Scientist: The target is Mediator of RNA polymerase II transcription subunit 22, from Diptera: MASSSRIPQSKETLLKTYKNQLKVDVRNMLVNFEEIMKLASRESPNQICKATQCEQDALEMQVRAANMVRAGESLIKLVHDIKEFHILYDFPAIDEDIKKKSELCSAMQAEYDDKIARVAKDMADELSDLEDEYNSSSHT

The starting binder is a 68-residue minibinder: MTLEEFVESVKDAVLSAGPGSRRDLIELARRFTAGLESALEDEGIDDDEVAEMMRERLRRFEERLRRS

The two are predicted to dock like this:
Amino acid sequence: MASSSRIPQSKETLLKTYKNQLKVDVRNMLVNFEEIMKLASRESPNQICKATQCEQDALEMQVRAANMVRAGESLIKLVHDIKEFHILYDFPAIDEDIKKKSELCSAMQAEYDDKIARVAKDMADELSDLEDEYNSSSHT
Amino acid sequence: MTLEEFVESVKDAVLSAGPGSRRDLIELARRFTAGLESALEDEGIDDDEVAEMMRERLRRFEERLRRS
């Protein structure tokens, strides 16, 4: 059941925002990387490159590299924020899954405890017969 | 490799890049894409849309270089 009470709707919006920013930061790194590679492939065949064009290409490569680093730093901060979000808000979803597994384990434990109690009662009844007690078998 | 280590290594590689063959540029792009995906996975980020975008852009980049 998609329940806004488990993950508040403002927090679902925040998660979507983080995922969109993740795509943006990764795209920015890829775009700048690709543009640098295009500049590198062009530089080799340009024998008529004027000094100003070579300087402009070198400057563009430096700007693109700086943009990659900036996008990478943004991505690093974003990854940290996503991890923090999971700690704060994925606990309800993880907690619900854990609660379901805990309830299943508790039901299995109760079934096993019931079996153990039946065996213990049977053993107590046998012991009571052998000991000839006045107070019937142990309460179960 | 951490994401920070990856970003630093890319910065160094990009700033030191010289003219390369088309084959070398394709291989560098493959390593970059794989390294970024690996760094994100190491940080616990496993987003199928991002992985698909990275693979699509690598494929288009390789095709563009082969045509030129």

What does the site look like?

Colleague: The binder's three helices cover a helical, largely hydrophobic surface that includes target V26, L30, F33, M37, M68 and L75, bordered by charged K23, E34 and K83. The structures and all effects on binding are model predictions, with no assay behind them.

Scientist: What does the first step, V7I, L40F and I45D in the binder, do?

Colleague: It is predicted to be strongly deleterious, leaving no reliable placement. Binder V7 originally meets target G72 and I76, and L40 meets target L75. Loop residue I45 lies against target L22, V79 and I82, where aspartate's charge would probably be costly to bury.

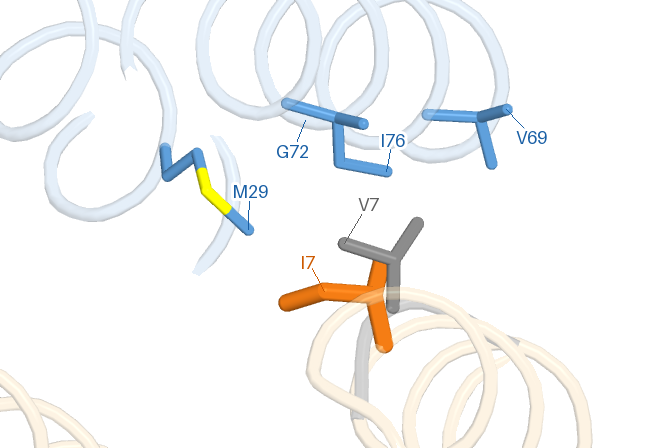
V7I near target M29, V69, G72 and I76, with the old side chain gray, the new orange and target residues blue. Only one of the repeated predictions is pictured each time, with dashes for its possible hydrogen bonds; the text counts only contacts that most of the models share.

Scientist: From the start again, what about F32A, L36F and E49N?

Colleague: Computed binding goes down sharply, and no convincing complex forms. In helix 2, F32A removes a ring resting on target M29, L30, F33 and M68, while L36F enlarges a marginal contact. In helix 3, E49N removes the charge paired with target K23. Their effects cannot be separated here.

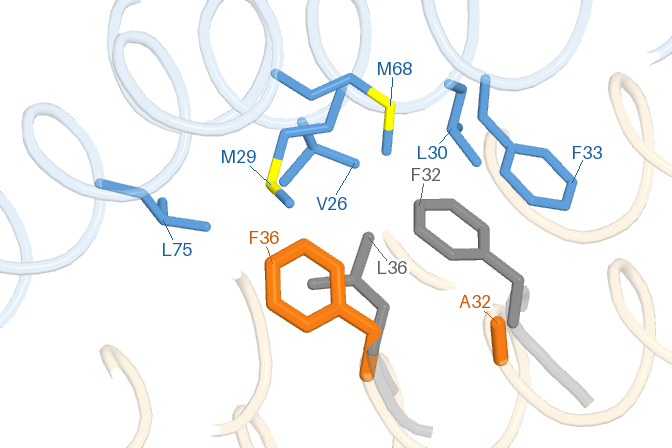
F32A and L36F overlaid on the earlier pose, with target V26, M29, L30, F33, M68 and L75.

Scientist: And G20L, in the first loop?

Colleague: It is predicted to be neutral. Glycine has no lasting contact, and leucine only grazes target A40 and S41 as the binder shifts, probably burying little surface. The start remains the working design.

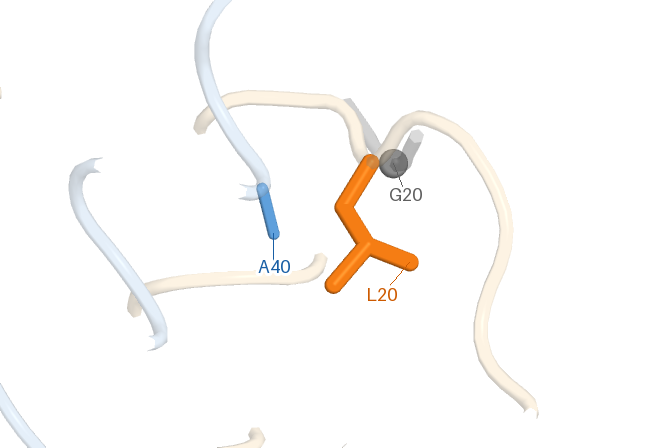
G20L beside target A40.

Scientist: How do F6I, P19V and M53I fare?

Colleague: The predicted effect is negative, so they are dropped. Binder positions 6 and 19 make little contact either way. In helix 3, I53 keeps target K23 and R27 but loses V26, perhaps because branched isoleucine lacks methionine's reach.

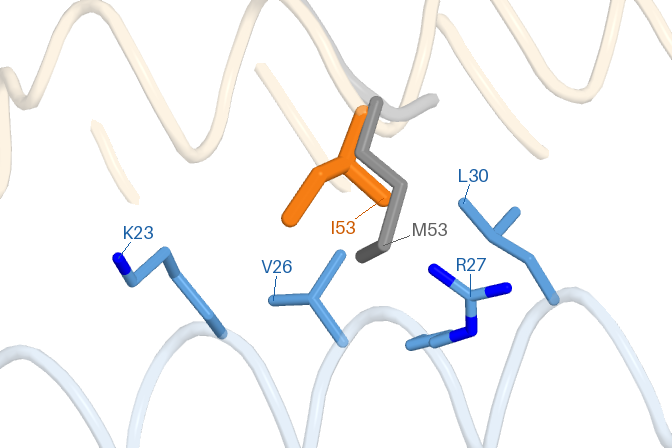
M53I with target K23, V26, R27 and L30.

Scientist: What about L3F, F32L and I45L?

Colleague: They are predicted to destabilize the complex greatly. The binder shifts, and position 3 trades target L75 for V79. Binder L32 loses target M29 and L30, and binder L45 loses target L22. All three stay hydrophobic, which suggests that shape matters too.

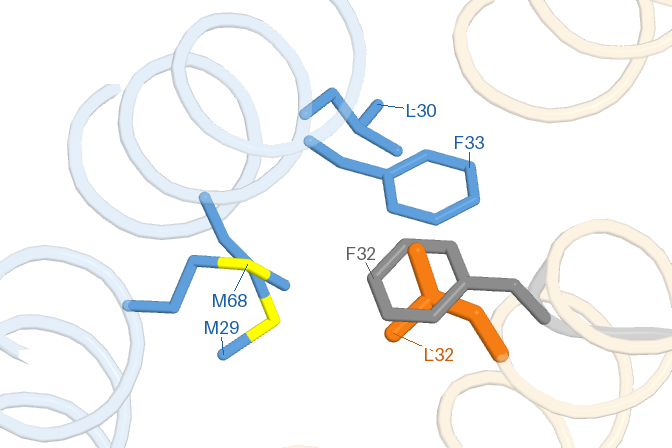
F32L with target M29, L30, F33 and M68.

Scientist: And E4L, M53W and F61H?

Colleague: That variant is far less likely to bind, by the model, and its placement is uncertain. Binder E4 originally touches target I76. Tryptophan may be too bulky where binder M53 lies along target K23, V26 and R27, and histidine offers a more polar ring where binder F61 meets target E34 and M37.

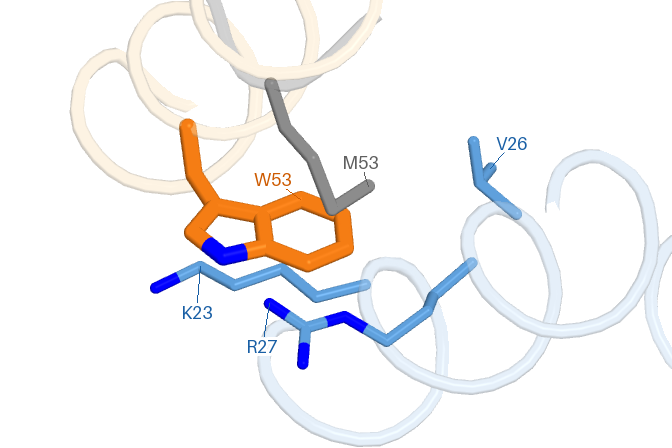
M53W overlaid on the earlier pose, with target K23, V26 and R27.

Scientist: What happens with V14L, L25V and F32G?

Colleague: The predicted effect is strongly negative, with no dependable arrangement to inspect. Leucine adds bulk where binder V14 meets target I36, A65 and M68, while valine shortens the side chain reaching target A40 and S41. Glycine removes the binder's F32 ring and may also loosen helix 2.

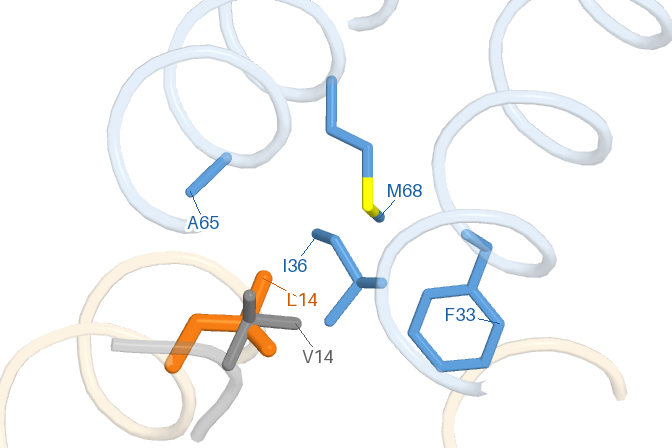
V14L with target F33, I36, A65 and M68.

Scientist: And V7L, F32K and E43R?

Colleague: Computed binding drops steeply, and the binder finds no clear position. V7L enlarges a side chain facing target G72, F32K aims a charge at a hydrophobic patch, and E43R replaces a salt bridge to target K83 with likely repulsion. Any could contribute.

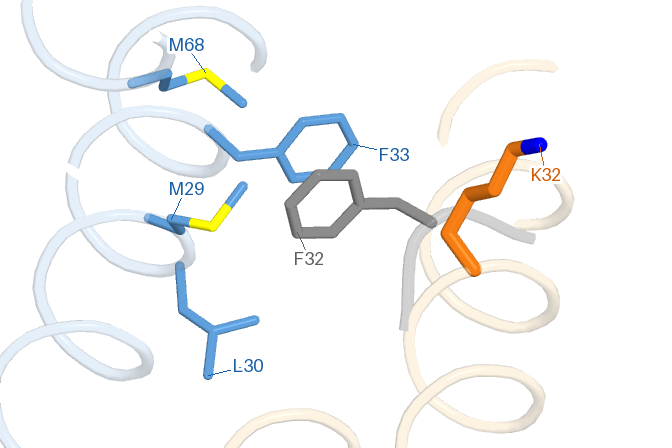
F32K overlaid on the earlier pose, with target M29, L30, F33 and M68.

Scientist: What does F32G do alone?

Colleague: It is predicted to be deleterious. Of the patch the ring covers, glycine only brushes target F33. The binder shifts, and its L40, I45 and V50 lose target L75, L22 and K23, respectively. This isolated substitution suggests the ring helps seat the wider interface. The working design is still the start.

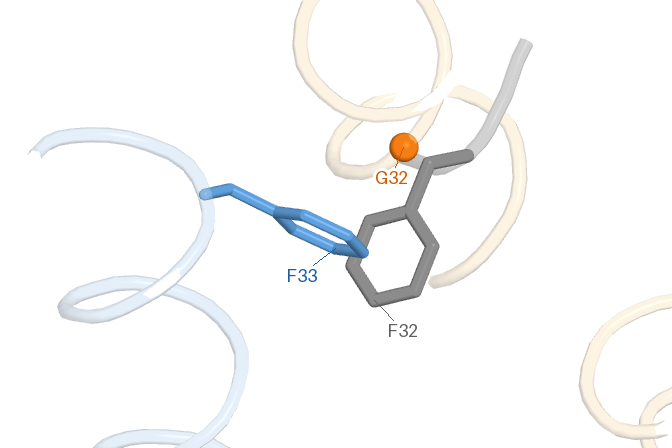
F32G beside target F33.

Scientist: How about L65Y, near the end of helix 3?

Colleague: It is predicted to be beneficial, and joins the working design. Leucine hardly reaches target S41, whereas tyrosine rests against it and forms a hydrogen bond. A longer side chain with a hydroxyl plausibly suits this polar edge, although binder M54 loses target L30.

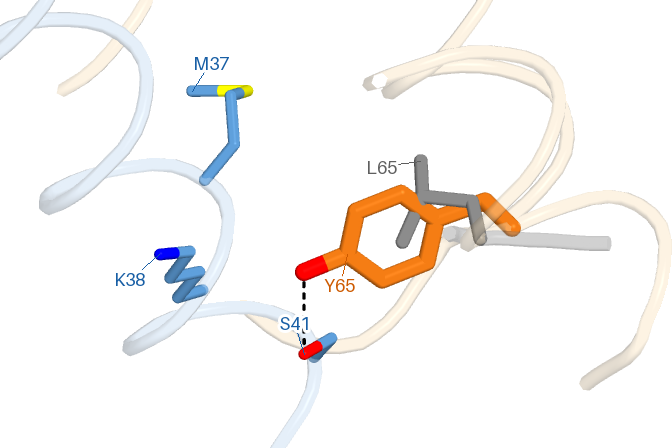
L65Y with target M37, K38 and S41.

Scientist: On that background, what do L28F, L36F and F61W do?

Colleague: They are predicted to stabilize the complex, and all are kept. In helix 2, position 28 moves from target M37 to F33, and position 36 expands from target M29 to cover V26, L30 and L75 too. In helix 3, W61 adds target L30 and F33 to E34 and M37. Binder G20 gains a backbone hydrogen bond with target L39, while binder F32 and L40 give up some packing.

The larger rings probably fill the hydrophobic surface better, but none can be credited alone. L36F also appears in the unfavorable step with F32A, so its company seems to matter.

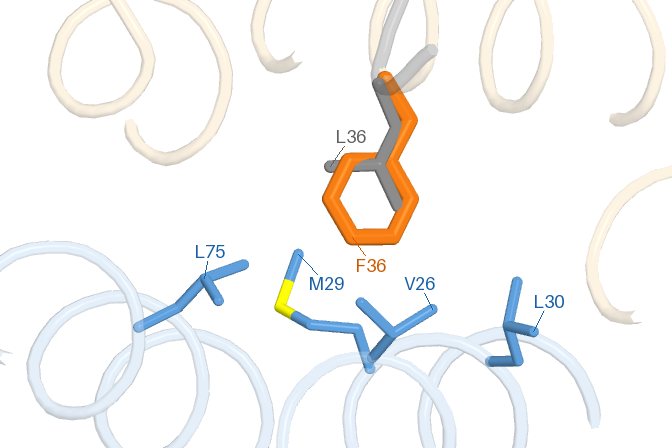
L36F with target V26, M29, L30 and L75.

Scientist: And I26L, in helix 2?

Colleague: Computed binding is essentially unchanged, so it is set aside. Neither side chain holds a contact with the target. Binder Y65 stops packing against target S41, at no evident cost.

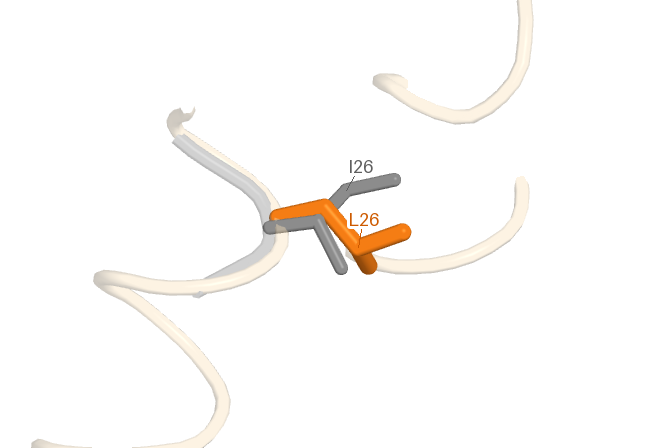
I26L, with no target residue close enough to draw.

Scientist: What if I26L comes with V10S and T33I?

Colleague: Computed binding goes up, and this becomes the working design. In helix 1, serine keeps only a trace of valine's contact with target M68. In helix 2, I33 newly grazes target L30, and L26 stays clear. Elsewhere, binder V7, F32 and V50 regain target G72, M68 and K23, respectively. The direct contacts do not explain the gain, though subtle repacking might.

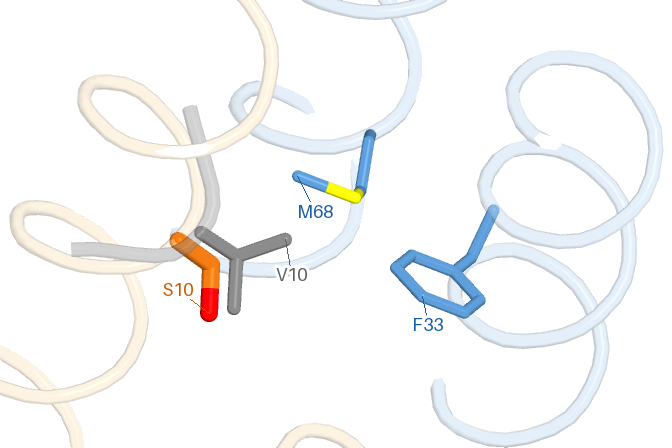
V10S with target F33 and M68.

Scientist: What about L15A, E43R and E49L?

Colleague: They are predicted to be highly deleterious. Alanine gives up most of binder L15's packing against target Q62 and A65. Binder R43 still touches target V79 but puts positive charge beside K83, and binder L49 cannot pair with target K23. The binder shifts, and its R60 loses a salt bridge to target E34. Lost charge pairing is a plausible contributor.

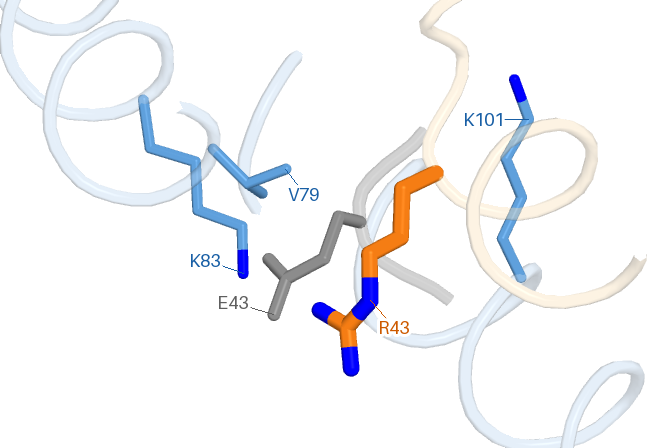
E43R with target V79, K83 and K101.

Scientist: And F6L, V50Y and R60N?

Colleague: By the model, this is much less likely to bind than the working design. Binder position 6 loses its faint touch on target M29. In helix 3, Y50 keeps target L22 and K23 but loses V26, and N60 forfeits the salt bridge to target E34. Tyrosine may be too large for valine's niche, which would fit the binder's displacement.

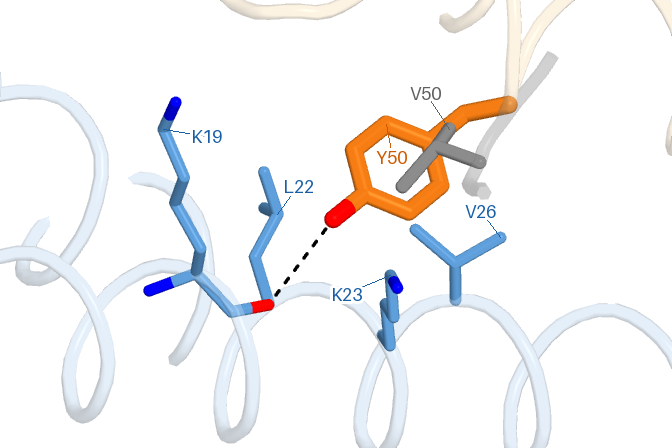
V50Y with target K19, L22, K23 and V26.

Scientist: How do V14T, A29M and E43D fare?

Colleague: They are predicted to destabilize the complex severely. The more polar binder T14 keeps target I36 but loses M68. Binder position 29 moves from target M37 to F33 and E34, while binder D43 preserves the salt bridge to target K83. Binder P19 loses target D57, A58 and M61, so disturbed packing around that loop may outweigh new contacts along helix 2.

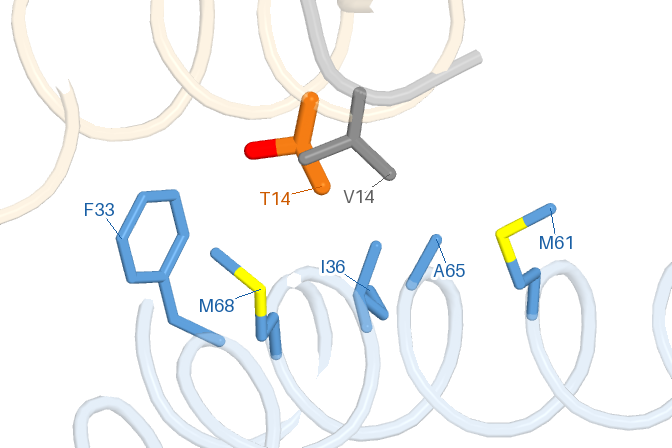
V14T with target F33, I36, M61, A65 and M68.

Scientist: Which design comes out best overall?

Colleague: The one carrying V10S, I26L, L28F, T33I, L36F, F61W and L65Y, whose predicted binding is far better than the start's: MTLEEFVESSKDAVLSAGPGSRRDLLEFARRFIAGFESALEDEGIDDDEVAEMMRERLRRWEERYRRS

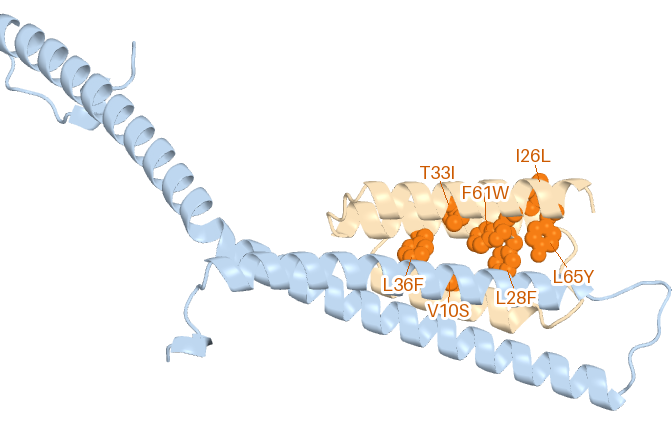
The final complex, with the target pale blue, the binder pale orange and substituted side chains as orange spheres.

Scientist: So what does this target want from a binder?

Colleague: The predictions favor an aromatic center, with binder F28, F32, F36 and W61 covering the surface around target L30, F33, M37 and M68. Only F32 is examined alone, and every variant replacing it fares worse. Tyrosine is favored at binder position 65, although it ends up against target M37, so its initial hydrogen bond may not be the whole explanation.

Around that center, the favored binder keeps compact hydrophobic residues at V7, V14, A29 and V50, and larger ones at L3, L15, I45 and M53. Its E43, E49 and R60 pair with target K83, K23 and E34, respectively. The evidence here comes from grouped substitutions, but the predictions argue against crowding the compact positions, putting charge on hydrophobic patches, or removing or reversing those charges at the rim.